Student: Which surface does this antibody Fv cover on its target, a peptidase inhibitor I78 family protein from the Stutzerimonas stutzeri group?

The target sequence: MCDSQHVQHLLGRIATPQLLEQARELAGAQSARLLRPDQVVTLEYDSRRLNIHTDKNLKIQRLTCG

The starting design: VH: EVQLQQSGAELVRPGASVKLSCKASGYTTTDIMFHWVKQTPVHGLEWIGAIYLGSGKTVYNQKFKGKATLTADISSTTAYMELRSLTSEDSAVYFCISRLLGSPVDYWGQGTTLTVSS VL: DIVMTQSPSSLAVSAGEKVTLSCKSSQSYLENDITYKLLAWYQQKPGLSPTLLIYWISNRYSGVPDRFTGSGSGTDFTLTITSVQAEDLAVYYCKQYGRGTTFGGGTKLEIK

The predicted pose of the binder on its target:
């Protein structure tokens, strides 16, 4: 399913459209979403989704499944 | 000046297996995704799967699971694809493609022609 | 999953003419404001490998002449070639890679 251990090496990189797609593939996720610091997101949990948390400059700070 | 050199043309019998190779030069990092694509006149370009050189993690198009196996050698920056249980439907030109993580720019090898003949 | 349909399947034009090639996805693969850009165009000249022309819908790859322009949104994408030249003889493919990876069937461009 989604396994964020496969993508931890992406911490600190800039989240481009290409990197988002590649991170989804490497994590084995069905979808990915980009979460910026001021972004309002839904609270639902999806075990097949990769969450890519960035700072305001799109630098990746955390990668989780859910 | 990234360049990909694929192994030479193959003529094989049905039921056999073949292992194709793709060596990349010009990279200074192992942050490389290798992709494989099949080209036939009937189906055009079909994505087979990808392998991340840095970890060996693979992703497959479901259509090609059981047919294709992707491996890589990090020290030589070489990707491999083994195709098993060959039939005439596997006759095609196979391309390898490399792309750095996060980059939209890809590079294509010259293609390897596989002919499966009874 | 996502089918990419290119049209026309082939066309022939005189040098100097403008052509517009269409690529349509069977459904929107846009989940957020960043993945909608994952569409590329490739040129494959006879006997050669595909080469990248356009990435992220409209960004020309280095060395690609200004006469090649990509555009589109939603499910509808286009490659426009202004003032076609003899060297543009090729098959042109679109590729989406926002949800899996799928190529269009290609458009063959001939110069008469």
């Amino acid at each position: 399913m989604c396994d964020s251990q496969h993508v931890q090496h992406l911490l600190g990189r800039i989240a481009t459209p290409q990197l988002l797609e590649q991170a989804r593939e490497l994590a084995g996720a069905q979808s990915a979403r980009l979460l910026r610091p001021d972004q309002v997101v839904t609270l639902e949990y999806d075990s097949r989704r990769l969450n890519i948390h960035t700072d305001k400059n799109l630098k990746i700070q955390r990668l989780t499944c859910g | 000046e990234v360049q990909l050199q694929q192994s030479g043309a193959e003529l094989v019998r049905p039921g056999a297996s073949v292992k194709l190779s793709c060596k990349a030069s010009g990279y200074t990092t192992t942050d490389i995704m290798f992709h494989w694509v099949k080209q036939t006149p009937v189906h055009g370009l079909e994505w087979i799967g990808a392998i991340y050189l840095g970890s060996g993690k693979t992703v497959y198009n479901q259509k090609f699971k059981g047919k294709a196996t992707l491996t890589a050698d990090i020290s030589s920056t070489t990707a491999y694809m083994e195709l098993r249980s060959l039939t005439s439907e596997d006759s095609a030109v196979y391309f390898c493609i490399s792309r750095l993580l996060g980059s939209p720019v890809d590079y294509w090898g010259q293609g390897t022609t596989l002919t499966v003949s009874s | 999953d996502i089918v990419m349909t290119q049209s026309p399947s082939s066309l022939a034009v005189s040098a100097g003419e403008k052509v517009t090639l269409s690529c349509k996805s069977s459904q929107s693969y846009l989940e957020n404001d960043i993945t909608y850009k994952l569409l590329a165009w490739y040129q494959q000249k006879p006997g050669l490998s595909p080469t990248l022309l356009i990435y992220w819908i409209s960004n020309r790859y280095s060395g690609v002449p200004d006469r090649f322009t990509g555009s589109g949104s939603g499910t509808d994408f286009t490659l426009t070639i202004t003032s076609v030249q003899a060297e543009d003889l090729a098959v042109y493919y679109c590729k989406q890679y926002g949800r899996g990876t799928t190529f269009g069937g290609g458009t063959k461009l001939e110069i008469k």

Tutor: Mainly the helix from P17 to L26, plus nearby H9, R13 and T16. The heavy chain reaches both flanks and the middle, while the light chain gathers around P17, Q18 and E21. Target residues have no prefix, H: and L: mark heavy and light, and numbering is sequential along each chain. All structures and binding effects here are computed, not measured.

Student: The first step swaps D to S at position H:31, Y to K at H:52 and I to V at L:34. What happens?

Tutor: It is predicted to impair binding. At the start, H:D31 forms a salt bridge with R13, H:Y52 hydrogen-bonds to H9 and rests against L26, and L:I34 touches P17. The variant has no reliable placement, so lost charge pairing and reduced packing are only suspects.

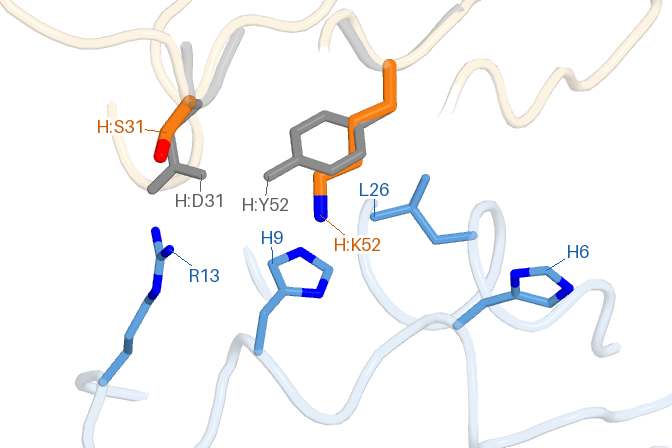
Y to K at H:52 and D to S at H:31, overlaid on the earlier pose near H9, R13 and L26, with old side chains gray, new ones orange and target residues blue. Throughout, dashed lines are the polar contacts of just the one model drawn; some don't hold up in repeat predictions, and the text doesn't count them.

Student: What about G to A at H:102 with I to A at L:34?

Tutor: That is a poorer predicted binder, with no settled position. In CDR-H3, the backbone of H:G102 hydrogen-bonds to T16 and Q22. Even a methyl group might crowd that approach, while alanine at L:34 offers P17 less surface.

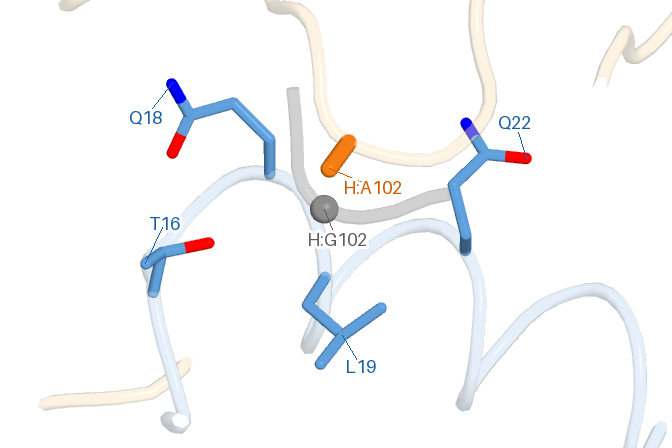
G to A at H:102, beside T16, Q18, L19 and Q22.

Student: And R to F at H:99 with G to P at H:102?

Tutor: The pair is predicted to impair binding, and the docking is uncertain. Phenylalanine cannot reproduce the salt bridge from H:R99 to E21, and proline has no backbone NH to donate. Either could matter.

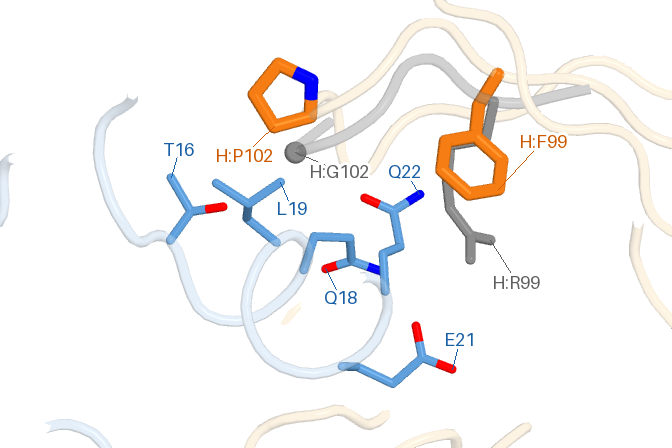
G to P at H:102 and R to F at H:99, overlaid on the earlier pose near T16, E21 and Q22.

Student: How do L to Y at H:101 and K to N at L:37 fare?

Tutor: They give a poorer predicted binder that cannot be placed with confidence. H:L101 lies against Q22 and L26, where a tyrosine ring may fit badly. L:K37 has no consistent contact in the starting design.

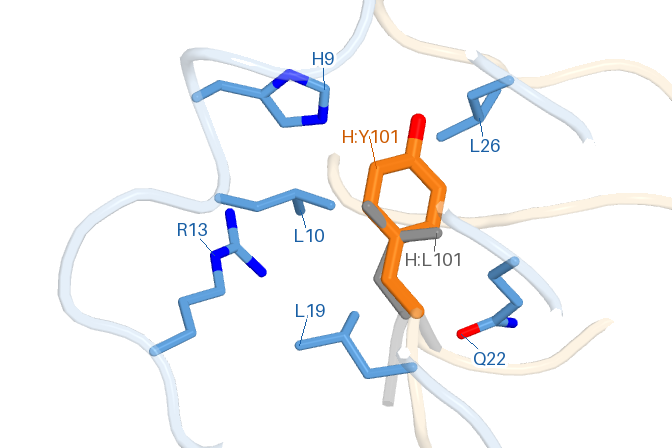
L to Y at H:101, overlaid on the earlier pose among L19, Q22 and L26.

Student: Suppose we take S to L at H:103, G to Y at L:98 and R to K at L:99?

Tutor: This is predicted to improve binding greatly, and it becomes the current lead. Neither CDR-L3 position had a lasting contact. Now L:Y98 leans on E21, while L:K99 makes a backbone hydrogen bond to E21, lies along R24 and hydrogen-bonds to the backbone of Q30. L:K37 also meets P17. H:L103 only grazes Q18, so the wider light-chain footprint is the likelier cause, though no swap is tested alone.

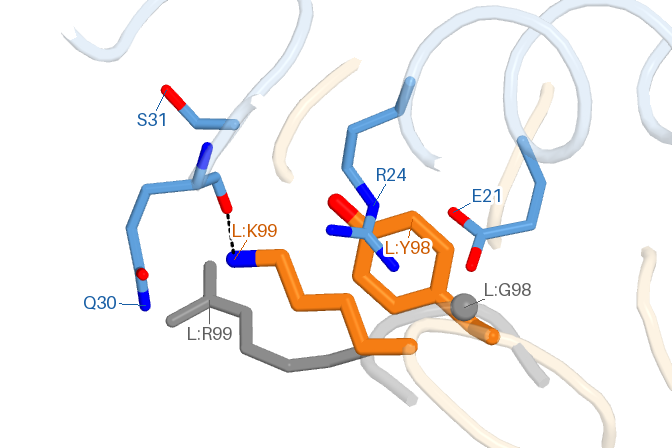
R to K at L:99 and G to Y at L:98, with E21, R24 and Q30.

Student: On that lead, what of M to Y at H:33, L to V at H:101 and T to Y at L:101?

Tutor: The result is a much poorer predicted binder, without a dependable pose. H:M33 skims Q22, E25 and L26, perhaps leaving little room for a ring. Valine shortens the reach of H:101 toward Q22 and L26. L:T101 has no regular contact to lose.

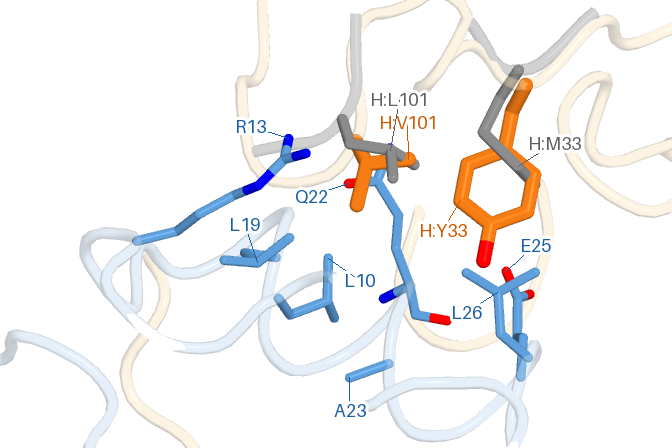
L to V at H:101 and M to Y at H:33, overlaid on the earlier pose near Q22, E25 and L26.

Student: Then L to S at H:100, K to F at L:37 and L to V at L:38?

Tutor: Together they are predicted to impair binding severely, leaving the placement unresolved. H:L100 only brushes Q22, but in CDR-L1 both L:K37 and L:L38 cover P17, and the leucine also reaches Q18 and E21. Reshaping that cover may be the cost.

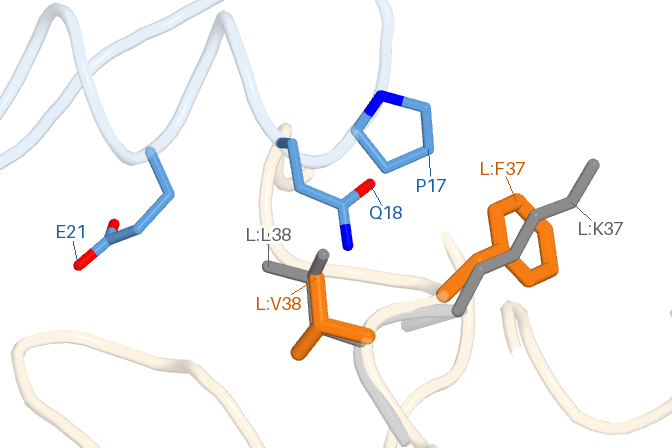
L to V at L:38 and K to F at L:37, overlaid on the earlier pose by P17, Q18 and E21.

Student: What follows from Y to N at H:52, R to Q at H:99 and L to V at L:38?

Tutor: A far poorer predicted binder, with no clear docking. Asparagine lacks the ring that spans H9 and L26, and valine again shortens L:38. H:R99 only skims Q22 in the current lead, so it has less contact at stake.

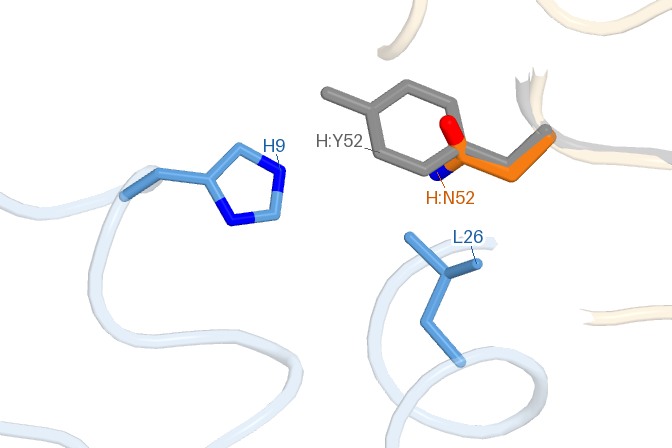
Y to N at H:52, overlaid on the earlier pose beside H9 and L26.

Student: And Y to N at H:52 with R to P at H:99 and Y to H at L:97?

Tutor: That set is predicted to impair binding sharply, and no trustworthy pose emerges. Besides losing the H:52 ring, it replaces L:Y97, which both touches and hydrogen-bonds to Q18. Histidine may fall short, and proline could bend CDR-H3.

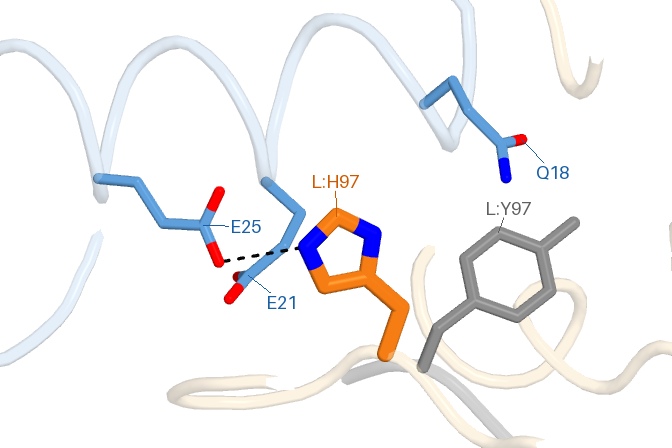
Y to H at L:97, near Q18, E21 and E25.

Student: How about N to D at L:32, K to Q at L:99 and G to D at L:100?

Tutor: It is a poorer predicted binder. L:Q99 keeps both hydrogen bonds but loses the packing against R24, and L:Y98 slips off E21. L:32 stays marginal near L20. L:G100 grazed E21 and E25, whereas aspartate makes no lasting contact, possibly repelled by those acids.

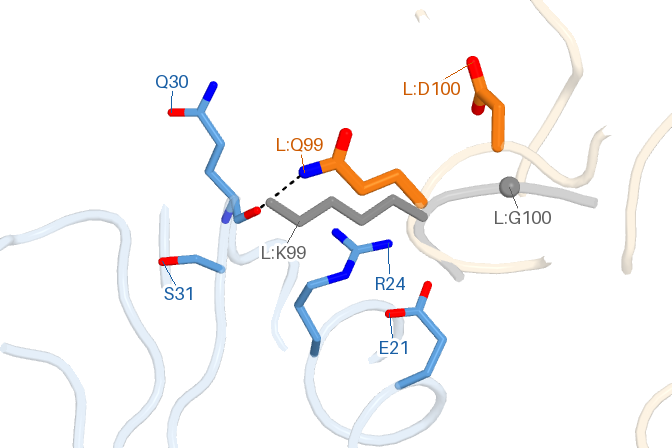
K to Q at L:99 and G to D at L:100, with E21, R24 and Q30.

Student: What do Y to T at H:52 and P to H at H:104 do?

Tutor: They are predicted to impair binding heavily, and the arrangement is indeterminate. Threonine is probably too small to cover H9 and L26. H:P104 scarcely meets Q18, though its rigidity may support the loop.

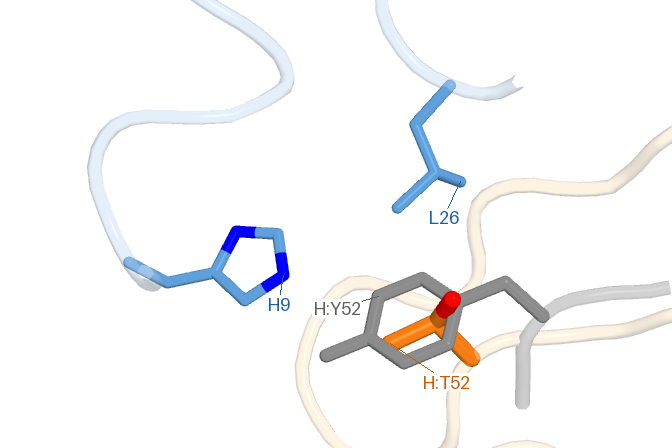
Y to T at H:52, next to H9 and L26.

Student: And R to S at H:99 with T to Y at L:35?

Tutor: This is a better predicted binder and takes over as the current lead. L:T35 touched L20, and the larger tyrosine covers both L20 and E21. H:S99 gives up only a glancing contact with Q22, while H:L101 gains a backbone hydrogen bond to R13. The added ring and a resettled CDR-H3 could both contribute.

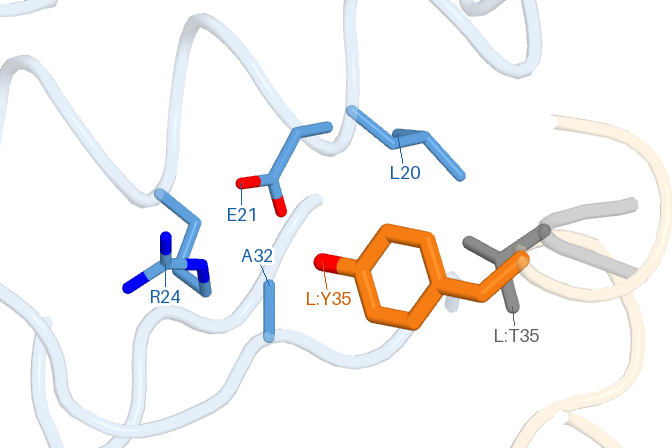
T to Y at L:35, among L20, E21, R24 and A32.

Student: From there, what of D to E at H:31, L to F at H:103 and D to Y at L:33?

Tutor: They are predicted to impair binding greatly. Yet H:E31 keeps the salt bridge with R13, H:F103 stays peripheral at R13 and Q18, and L:Y33 adds a contact with the target's L34. The contacts don't explain the drop.

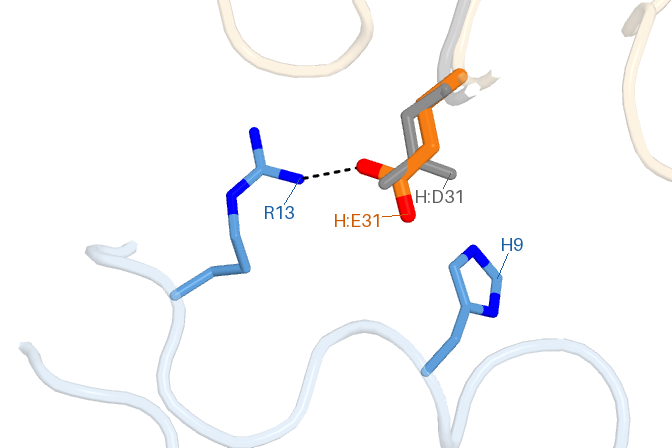
D to E at H:31, alongside H9 and R13.

Student: What about Y to S at H:52, L to I at H:101 and L to N at L:38?

Tutor: They make a poorer predicted binder. In the current lead, H:Y52 lies against Q22, E25 and L26 and hydrogen-bonds to E25, but serine merely grazes L26. H:I101 loses the bond to R13 and firm contact with Q22. L:N38 hydrogen-bonds to the backbone of P17 but leaves E21. L:Y97 also loses its bond to Q18, and small gains elsewhere apparently cannot compensate.

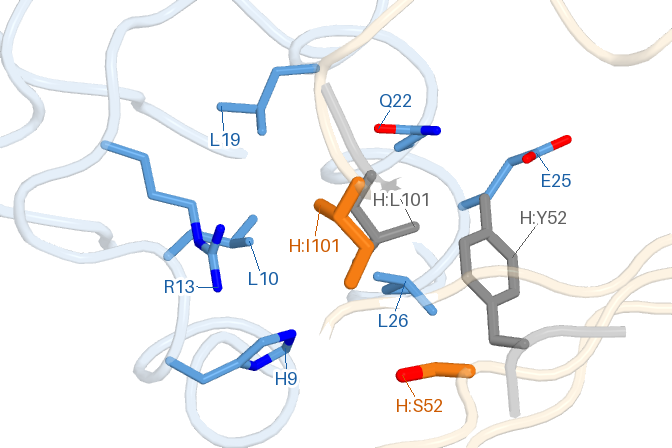
L to I at H:101 and Y to S at H:52, with R13, Q22, E25 and L26.

Student: And L to V at H:100, K to R at L:37 and L to Y at L:38?

Tutor: That is a much poorer predicted binder. H:100 has no steady contact either way. L:R37 loosens from P17, and L:Y38 keeps P17 but loses E21, as do L:Y35 and L:Y98. Although L:G100 gains a backbone hydrogen bond to E21, the bulkier pair seems to disrupt the packing there.

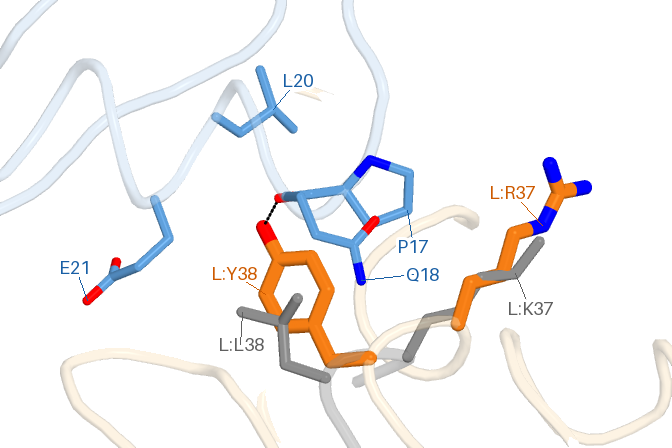
L to Y at L:38 and K to R at L:37, near P17, L20 and E21.

Student: Which design comes out best?

Tutor: The one carrying H:S99, H:L103, L:Y35, L:Y98 and L:K99. It is a far better predicted binder than the start, with a moderately confident interface.

Its sequence: VH: EVQLQQSGAELVRPGASVKLSCKASGYTTTDIMFHWVKQTPVHGLEWIGAIYLGSGKTVYNQKFKGKATLTADISSTTAYMELRSLTSEDSAVYFCISSLLGLPVDYWGQGTTLTVSS VL: DIVMTQSPSSLAVSAGEKVTLSCKSSQSYLENDIYYKLLAWYQQKPGLSPTLLIYWISNRYSGVPDRFTGSGSGTDFTLTITSVQAEDLAVYYCKQYYKGTTFGGGTKLEIK

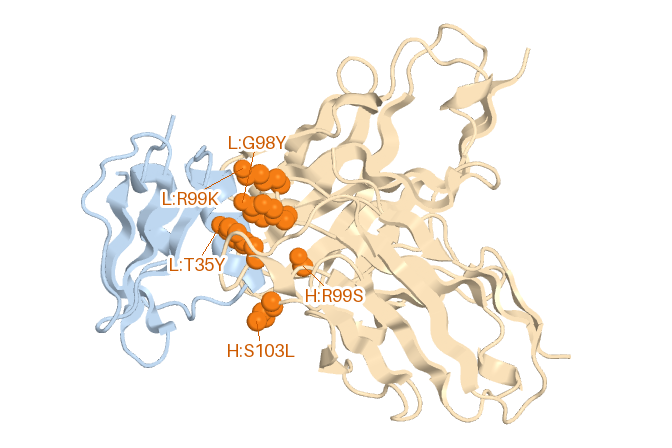
The whole final complex, with the target pale blue, the binder pale orange and side chains that differ from the start as orange spheres.

Student: So what does this target want?

Tutor: The predictions favor broad packing along its helix: aliphatic L:I34 and L:L38 with L:K37 around P17, tyrosines at L:35 and L:98 against E21, and lysine at L:99 reaching R24 and Q30. The best design needs no salt bridge from H:99 to E21. It retains L:W56 and L:Y97 bonding to Q18, an acid at H:31 facing R13, tyrosine at H:52 over E25 and L26, and leucine then glycine at H:101 and H:102, whose backbones bond to R13, T16 and Q22.

They disfavor replacing H:Y52, H:L101, H:G102 or L:L38 with any residue tried, and possibly an acid near E21 and E25. Since every swap comes in company, these preferences remain inferences.